# Minibinder mutations against a Solimonas JAB domain

The binder covers a stretch of exposed strand, the face of a nearby helix and the C-terminal tail of its target, a JAB domain-containing protein from Solimonas.

Target sequence: MVTETALILPRRLALRILAAAQNAAPGRTAGVVGSDSDGPVAFMQLRNGAQQTETQLVHSSGDIQAARFALDGRGLGLWAYVVSHPAGPAEPKAEDFRLSPYPDAVHLVISLSTKGVLEMRAWQRIGAEPRERVLKIRD

Starting design, a 76-residue minibinder: MLEFGKHYRILKIESEDGITTVTFQLLETKEIYEAEFEKDKDGEYIETAPFFKGGHWFFLAKESKKNVIEIIKKKQ

The two are predicted to dock like this:
Amino acid sequence: MVTETALILPRRLALRILAAAQNAAPGRTAGVVGSDSDGPVAFMQLRNGAQQTETQLVHSSGDIQAARFALDGRGLGLWAYVVSHPAGPAEPKAEDFRLSPYPDAVHLVISLSTKGVLEMRAWQRIGAEPRERVLKIRD
Amino acid sequence: MLEFGKHYRILKIESEDGITTVTFQLLETKEIYEAEFEKDKDGEYIETAPFFKGGHWFFLAKESKKNVIEIIKKKQ
Repeated sequence: MVTETALILPRRLALRILAAAQNAAPGRTAGVVGSDSDGPVAFMQLRNGAQQTETQLVHSSGDIQAARFALDGRGLGLWAYVVSHPAGPAEPKAEDFRLSPYPDAVHLVISLSTKGVLEMRAWQRIGAEPRERVLKIRD
Repeated sequence: MLEFGKHYRILKIESEDGITTVTFQLLETKEIYEAEFEKDKDGEYIETAPFFKGGHWFFLAKESKKNVIEIIKKKQ
């Protein structure tokens, strides 16, 4: 059984995340979504310092630390880690979770592989394998 | 009548209650999607939601969104 509770992402936040992914293409992008008691409220893009490899997205410890400080300074929890696949599907690669700075978090995965559109899906590790979460974009 | 963008063809444009809905087909996959647009306070069209198909959320790529908005303006 996959998780039953839908993830609710505000439309403005979803659009900001998708724009960041498109602006970084053909490079990968990543970021974090921070939440308060009412749900996700902020997106912070991590700088893309990683060189393209077939499977890797690598962040500097400084960029990861800066994101943590920003969330903490705003009283926000981590709601999701965002990662893009410019040429692949909106599914995590094995490397995405293995190399994730937040392996237990929700992963919002963005695909740009279909020209003209971007796709977003949500995943979270349940046991050994990631499982898709139901994602809803609210008005 | 069909209008073409770089990556899509437009099948239909409908406006109702301040929402403009564009039905389009992606040239690569032949899949058909709907996108919604509204005017903001300055009269400029904005895409108001990623669209939903097959359990997945989609968003028009920046170039396609710009081109679709220009087509909407020409049809007004």

The target's strand runs from V117 to R121 and follows a loop containing T114, K115 and G116. The helix presents R11, L15, L18 and Q22, and the tail presents L135, K136 and I137. In the starting design, the binder's sixth strand lies along the target's strand, with backbone hydrogen bonds from binder W57, F59 and the adjoining A61 to target M120, L118 and G116, respectively.

All structures and binding effects here are computational predictions, and none comes from an experiment. Each variant is made from, and compared with, the working design, meaning the best one up to that point. Mutations are always in the binder.

## W57H

W57H is predicted to leave binding about the same, and the working design keeps tryptophan. In the sixth strand, W57 packs against target L135, K136 and I137 and hydrogen-bonds to the L135 backbone. Histidine retains that bond and the backbone pairing with target M120, giving up only the K136 contact. The full bulk of the indole therefore seems unnecessary.

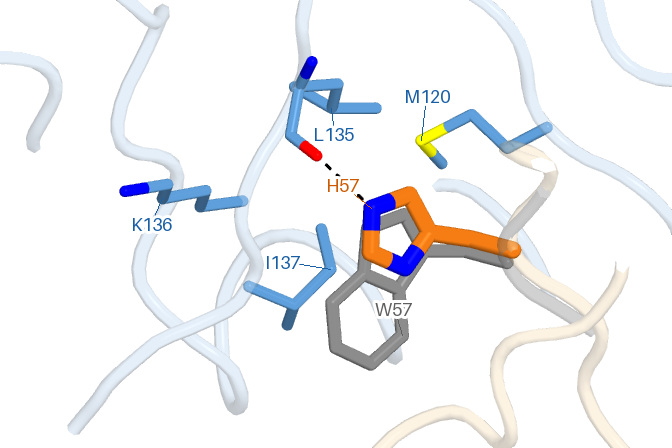
W57H with target M120, L135, K136 and I137, showing the old side chain in gray, the new one in orange and the target's residues in blue. Throughout, dashed lines are the polar contacts of just the one model drawn; the text counts only contacts that most of the models share.

## L60Q

L60Q is expected to hurt binding and is not kept. L60, also in the sixth strand, only grazes target Q22, G116, V117 and L118. With glutamine the model cannot place the binder confidently, so there are no new contacts to compare. A polar residue may support this strand less well than leucine, though that is a guess.

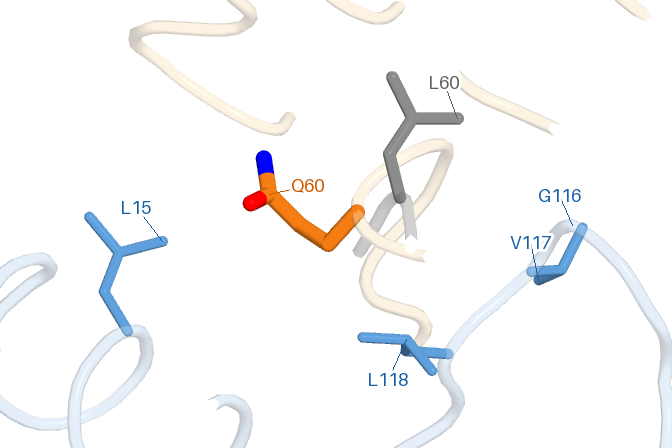
L60Q with target L15, G116, V117 and L118.

## F52E

F52E is predicted to improve binding greatly and becomes the working design. Neither phenylalanine nor glutamate makes a consistent target contact from this position in the fifth strand. Elsewhere, binder E28 gains packing against target T114, and binder P50 against target L18. Exchanging an aromatic ring for a charged group may let the binder settle differently, but the contacts do not account for so large an effect.

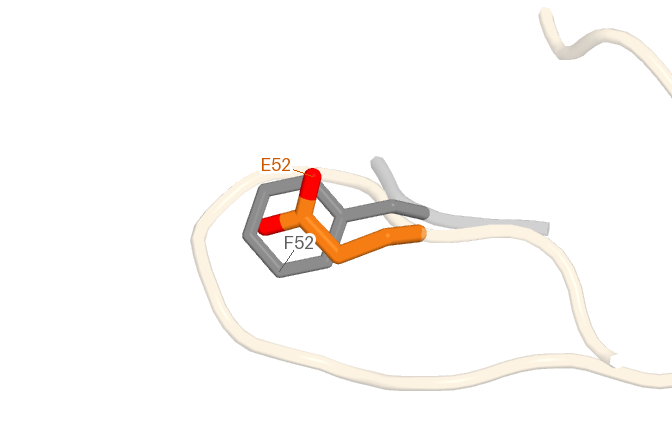
F52E, with no target residue near enough to be drawn.

## F58R

The F58R variant is expected to be a much weaker binder and is set aside. F58 projects from the sixth strand onto target V117 and E119. Arginine still lies against E119 and forms a salt bridge with it, but no longer reaches V117. The charge pair apparently cannot replace a hydrophobic ring covering the valine.

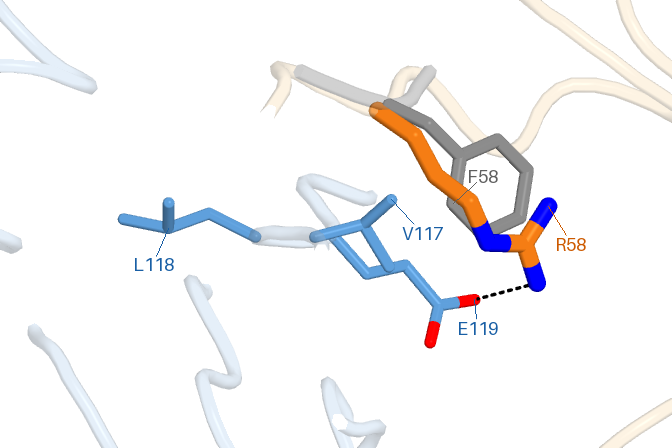
F58R with target V117, L118 and E119.

## H7Q

H7Q is predicted to diminish binding, so histidine stays. H7 sits in a binder loop against target K115 and G116, and glutamine touches only K115. Binder S64 gains a hydrogen bond to the G116 backbone, but binder E28 loses both its packing on target T114 and its bond to the K115 backbone. Binder A49 also leaves target R11. The histidine ring may help seat the target's loop against E28.

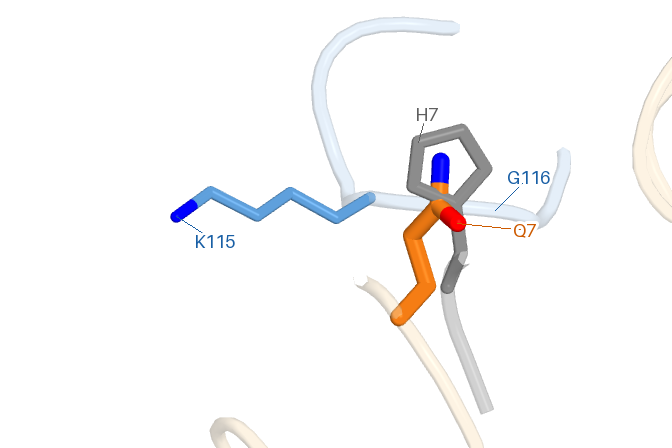
H7Q with target K115 and G116.

## A61L

With A61L, the design is far less likely to bind, by the model, and alanine is retained. A61 lies just past the sixth strand, resting on target G116 and pairing with its backbone. Leucine preserves these contacts and adds target Q22, V117 and L118. Binder F59 gains packing on L118, while binder K62 loses its packing on Q22. Despite the extra contacts, the branched side chain probably crowds a tight junction.

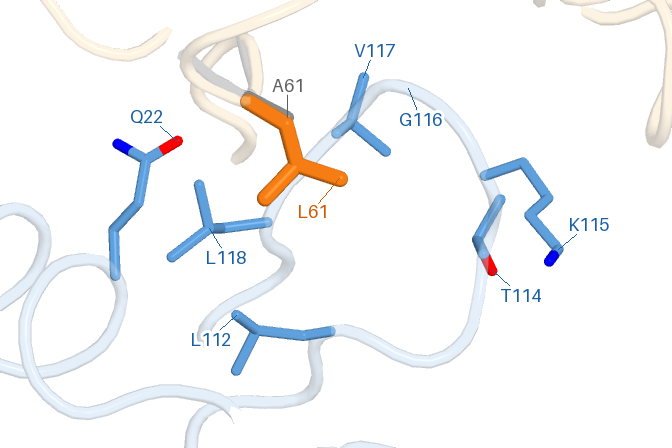
A61L with target Q22, L112, T114, K115, G116, V117 and L118.

## H56L

H56L is predicted to impair binding severely and is dropped. At the start of the sixth strand, H56 packs against and hydrogen-bonds to target E119 and R121. The leucine variant yields no reliable bound structure. Its side chain cannot form hydrogen bonds, so a likely cause is a nonpolar group placed among charged residues that need polar partners.

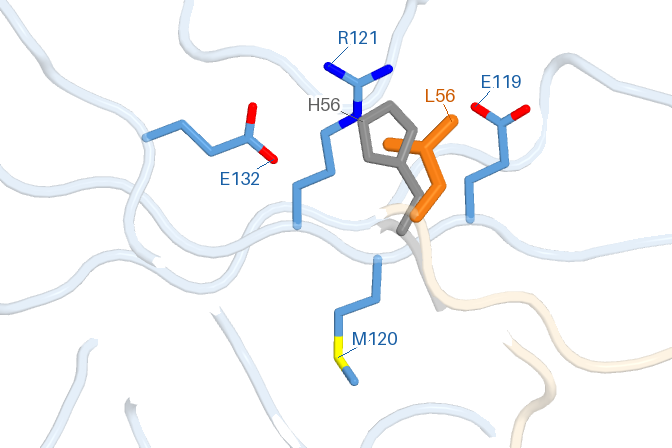
H56L with target E119, M120, R121 and E132.

## F58H

F58H is expected to hurt binding badly, and phenylalanine stays. Histidine keeps the contact with target E119 but, like arginine, loses V117. Binder A49 also comes away from target R11, and binder P50 from target L15 and L18. Both replacements point to a need for hydrophobic cover over V117, which a smaller, polar ring does not supply.

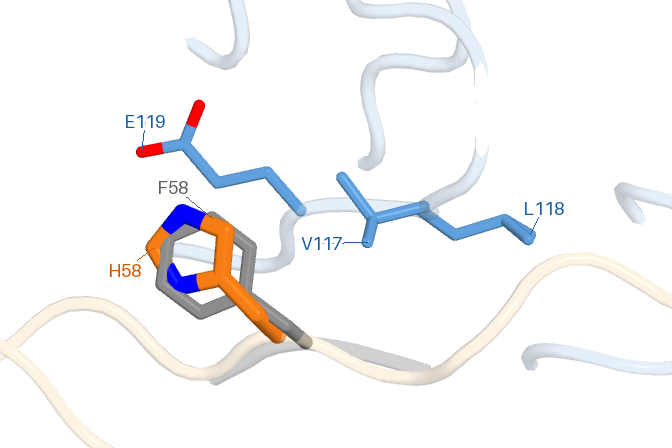
F58H with target V117, L118 and E119.

## F59P

The model makes F59P far less likely to bind, and it is not adopted. F59, in the middle of the sixth strand, packs on target L15 and L18 while its backbone pairs with target L118. With proline, the binder's position becomes uncertain. Proline lacks an amide hydrogen and fits poorly in strands, so it probably disrupts the pairing.

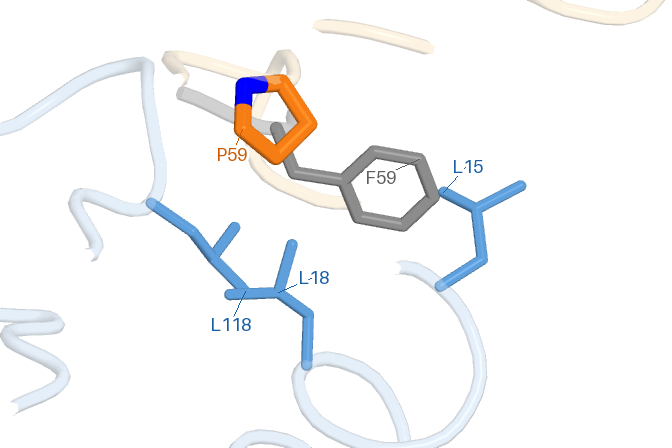
F59P with target L15, L18 and L118.

## W57L

W57L is predicted to boost binding and joins F52E in the working design. Leucine keeps the backbone pairing with target M120 and now packs against that residue as well as L135 and I137. It gives up tryptophan's K136 contact and hydrogen bond to the L135 backbone.

Neighboring binder residues take up those partners: G55 pairs with the L135 backbone, and E52 packs on K136 and hydrogen-bonds to the I137 backbone. A compact aliphatic side chain seems to suit this hydrophobic patch and let the tail approach. Size alone is an unlikely explanation, since histidine brings no predicted gain.

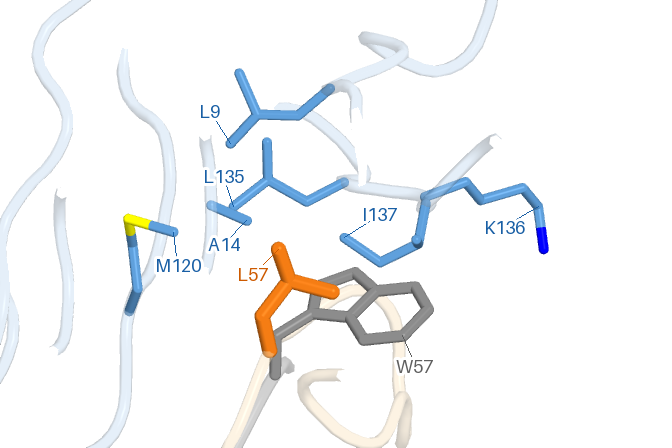
W57L with target L9, A14, M120, L135, K136 and I137.

## E52Y

E52Y is expected to give a much weaker binder, so glutamate remains. E52 now packs against target K136 and I137 and bonds to the I137 backbone, whereas tyrosine merely brushes L135. Binder E28, A49 and P50 also lose their contacts with target T114, R11 and L15, respectively. Taken with the earlier phenylalanine, this suggests that an aromatic ring here interferes with how the binder sits.

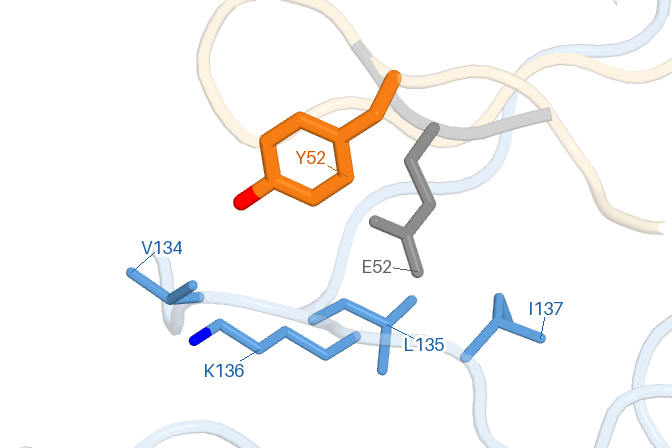
E52Y with target V134, L135, K136 and I137.

## H56R

Predicted binding is essentially unchanged by H56R, and the working design keeps histidine. In the current model, H56 hydrogen-bonds to target E119 and E132 and packs against E119 and R121. Arginine keeps the packing and forms salt bridges with both glutamates, but brings its positive charge close to R121. Attraction and repulsion may roughly cancel. Unlike leucine, both residues give this charged patch a polar partner.

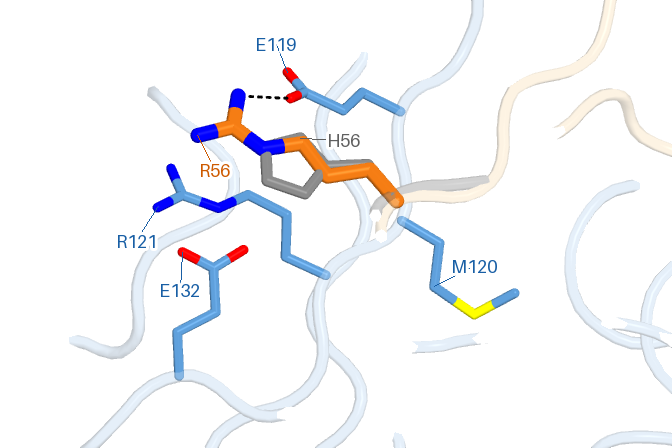
H56R with target E119, M120, R121 and E132.

## F59W

F59W is expected to neither help nor hurt appreciably and is not carried forward. Tryptophan preserves the backbone pairing with target L118 and the packing on L15 and L18, and it extends to target A19. Meanwhile, binder F51 loses contact with target V117. The larger ring fits, but covering more of the helix offers no apparent net benefit.

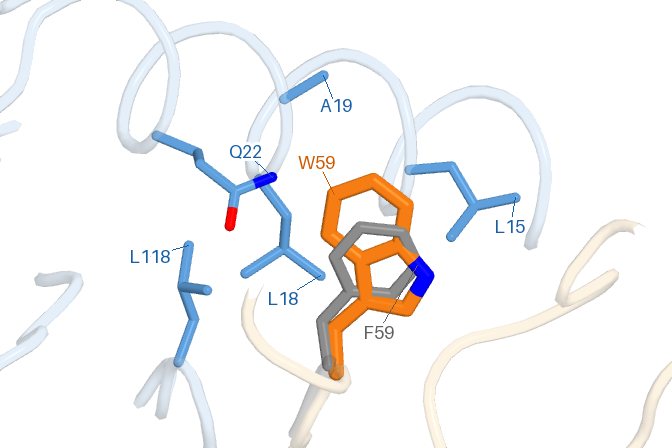
F59W with target L15, L18, A19, Q22 and L118.

## F59A

F59A is predicted to improve binding and enters the working design alongside F52E and W57L. Alanine loses target L15 but still touches L18 and pairs with the L118 backbone. Elsewhere, binder E36 gains a salt bridge with target R11, binder P50 packs against R11, and binder H56 hydrogen-bonds to target R121.

Removing the ring may let the binder settle more favorably against the helix. Across the substitutions at this position, an intact strand backbone appears to matter more than a large side chain.

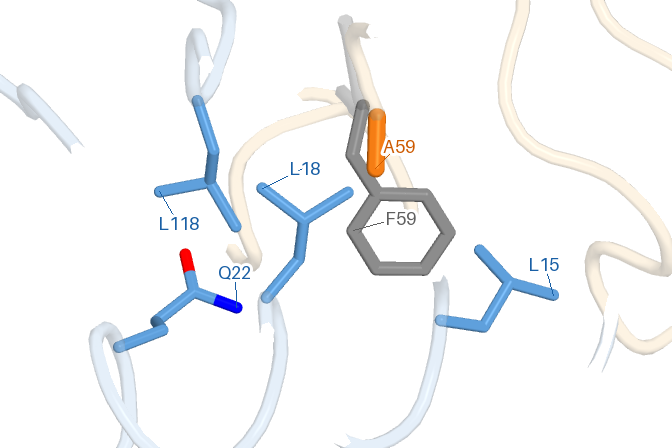
F59A with target L15, L18, Q22 and L118.

## D42N

D42N makes no real difference to predicted binding, and aspartate stays. Neither residue has a lasting target contact from this binder loop, which is consistent with the loss of a negative charge here mattering little.

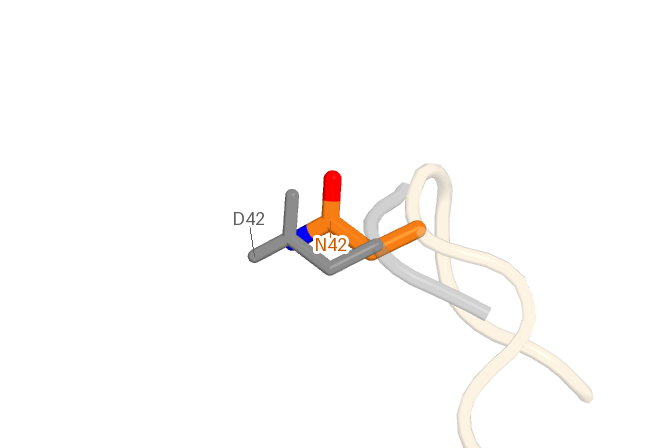
D42N, with no target residue close enough to appear.

## H7D

H7D is predicted to impair binding and is not kept. Aspartate touches target K115 and G116 as histidine does, but forms no salt bridge with the lysine. Binder P50 gains target L18, while binder E28 loses target T114 and the salt bridge from binder E36 to target R11 disappears. The local contacts do not explain the result, and the cost may lie in these more distant changes.

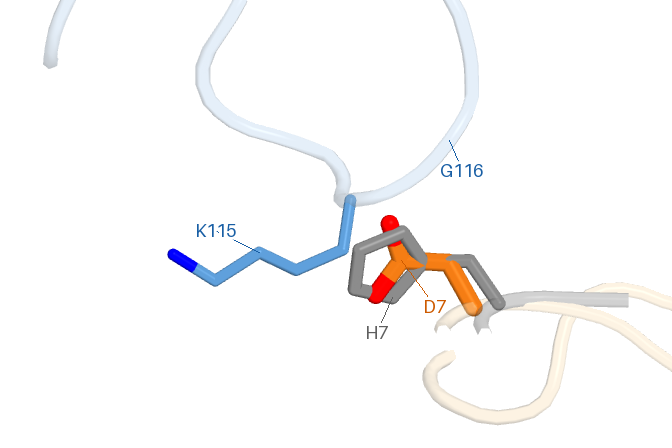
H7D with target K115 and G116.

## H7R

By the model, H7R is much less likely to bind, so histidine again remains. Arginine touches target K115 but loses G116. Binder P50 gains packing on target L18 and a backbone hydrogen bond to target R11, but binder E36 and A49 lose their R11 contacts.

As with glutamine and aspartate, binder E28 no longer packs on target T114, suggesting that histidine's shape helps organize this edge. A positive charge beside K115 may add a further penalty.

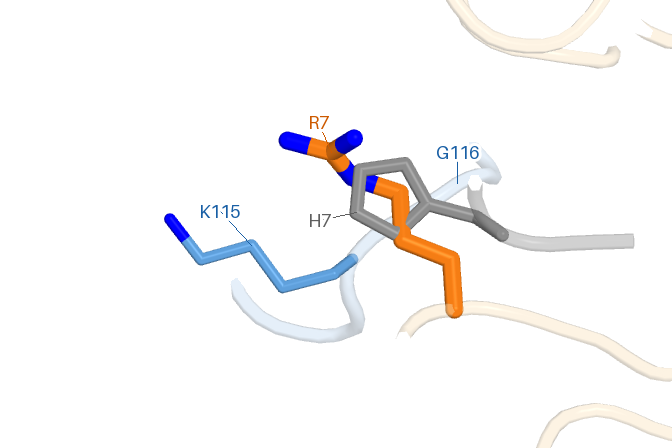
H7R with target K115 and G116.

## A49Q

A49Q is predicted to diminish binding sharply and is set aside. From this binder loop, alanine and glutamine both pack against target R11, but with glutamine the salt bridge between binder E36 and R11 is lost. Binder F51 also leaves target V117, while binder F24 gains V117 and P50 gains target L18. The longer side chain may displace R11 and shift the surrounding packing.

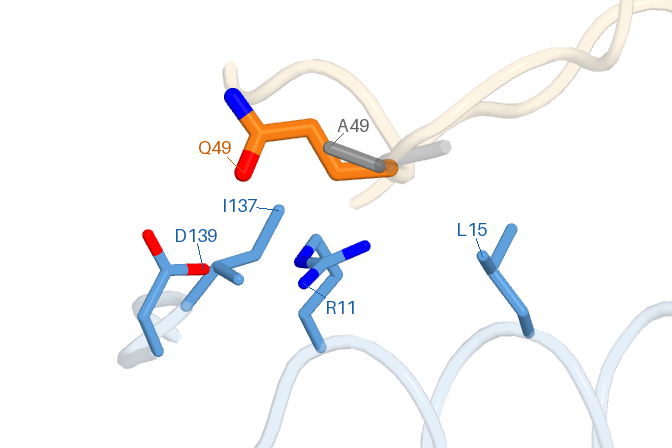
A49Q with target R11, L15, I137 and D139.

## The resulting design

The best design overall is F52E/W57L/F59A. It is expected to be a much stronger binder than the starting design, and its interface is modelled with confidence.

Final sequence: MLEFGKHYRILKIESEDGITTVTFQLLETKEIYEAEFEKDKDGEYIETAPFEKGGHLFALAKESKKNVIEIIKKKQ

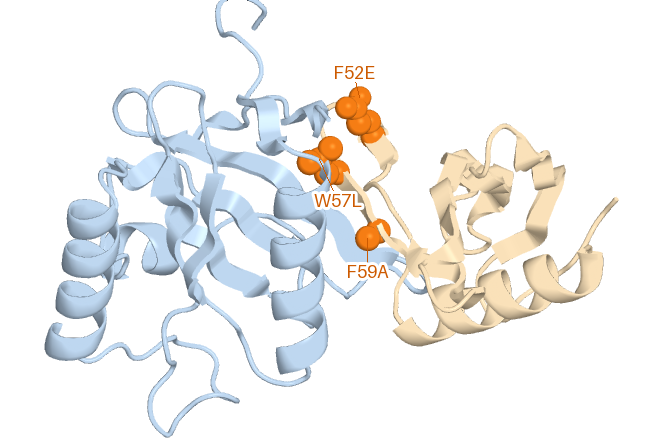
The whole final complex, with the target in pale blue, the binder in pale orange and the side chains that differ from the start as orange spheres.

## What this target wants from a binder

The predictions favor an unbroken binder strand, with positions 57, 59 and 61 pairing with the backbone of target M120, L118 and G116. Along it, they favor a polar hydrogen-bonding residue at 56, either histidine or arginine, facing target E119, R121 and E132. Leucine is preferred at 57 for the hydrophobic patch of target M120, L135 and I137. Phenylalanine at 58 covers target V117, alanine suits both 59 and 61, and leucine fares better than glutamine at 60.

Around the strand, the model prefers histidine at binder position 7, against target K115 and G116, and glutamate at 52, beside the target's tail. Alanine at 49 appears to leave room for target R11 to pair with binder E36.

The changes to avoid, by these predictions, are proline in the pairing strand, a nonpolar residue at 56, a polar one at 58, an aromatic ring at 52, added bulk at 49 or 61, and replacement of H7. An extra contact or salt bridge is not enough by itself, and the favored designs preserve the fit across the strand, helix and tail together.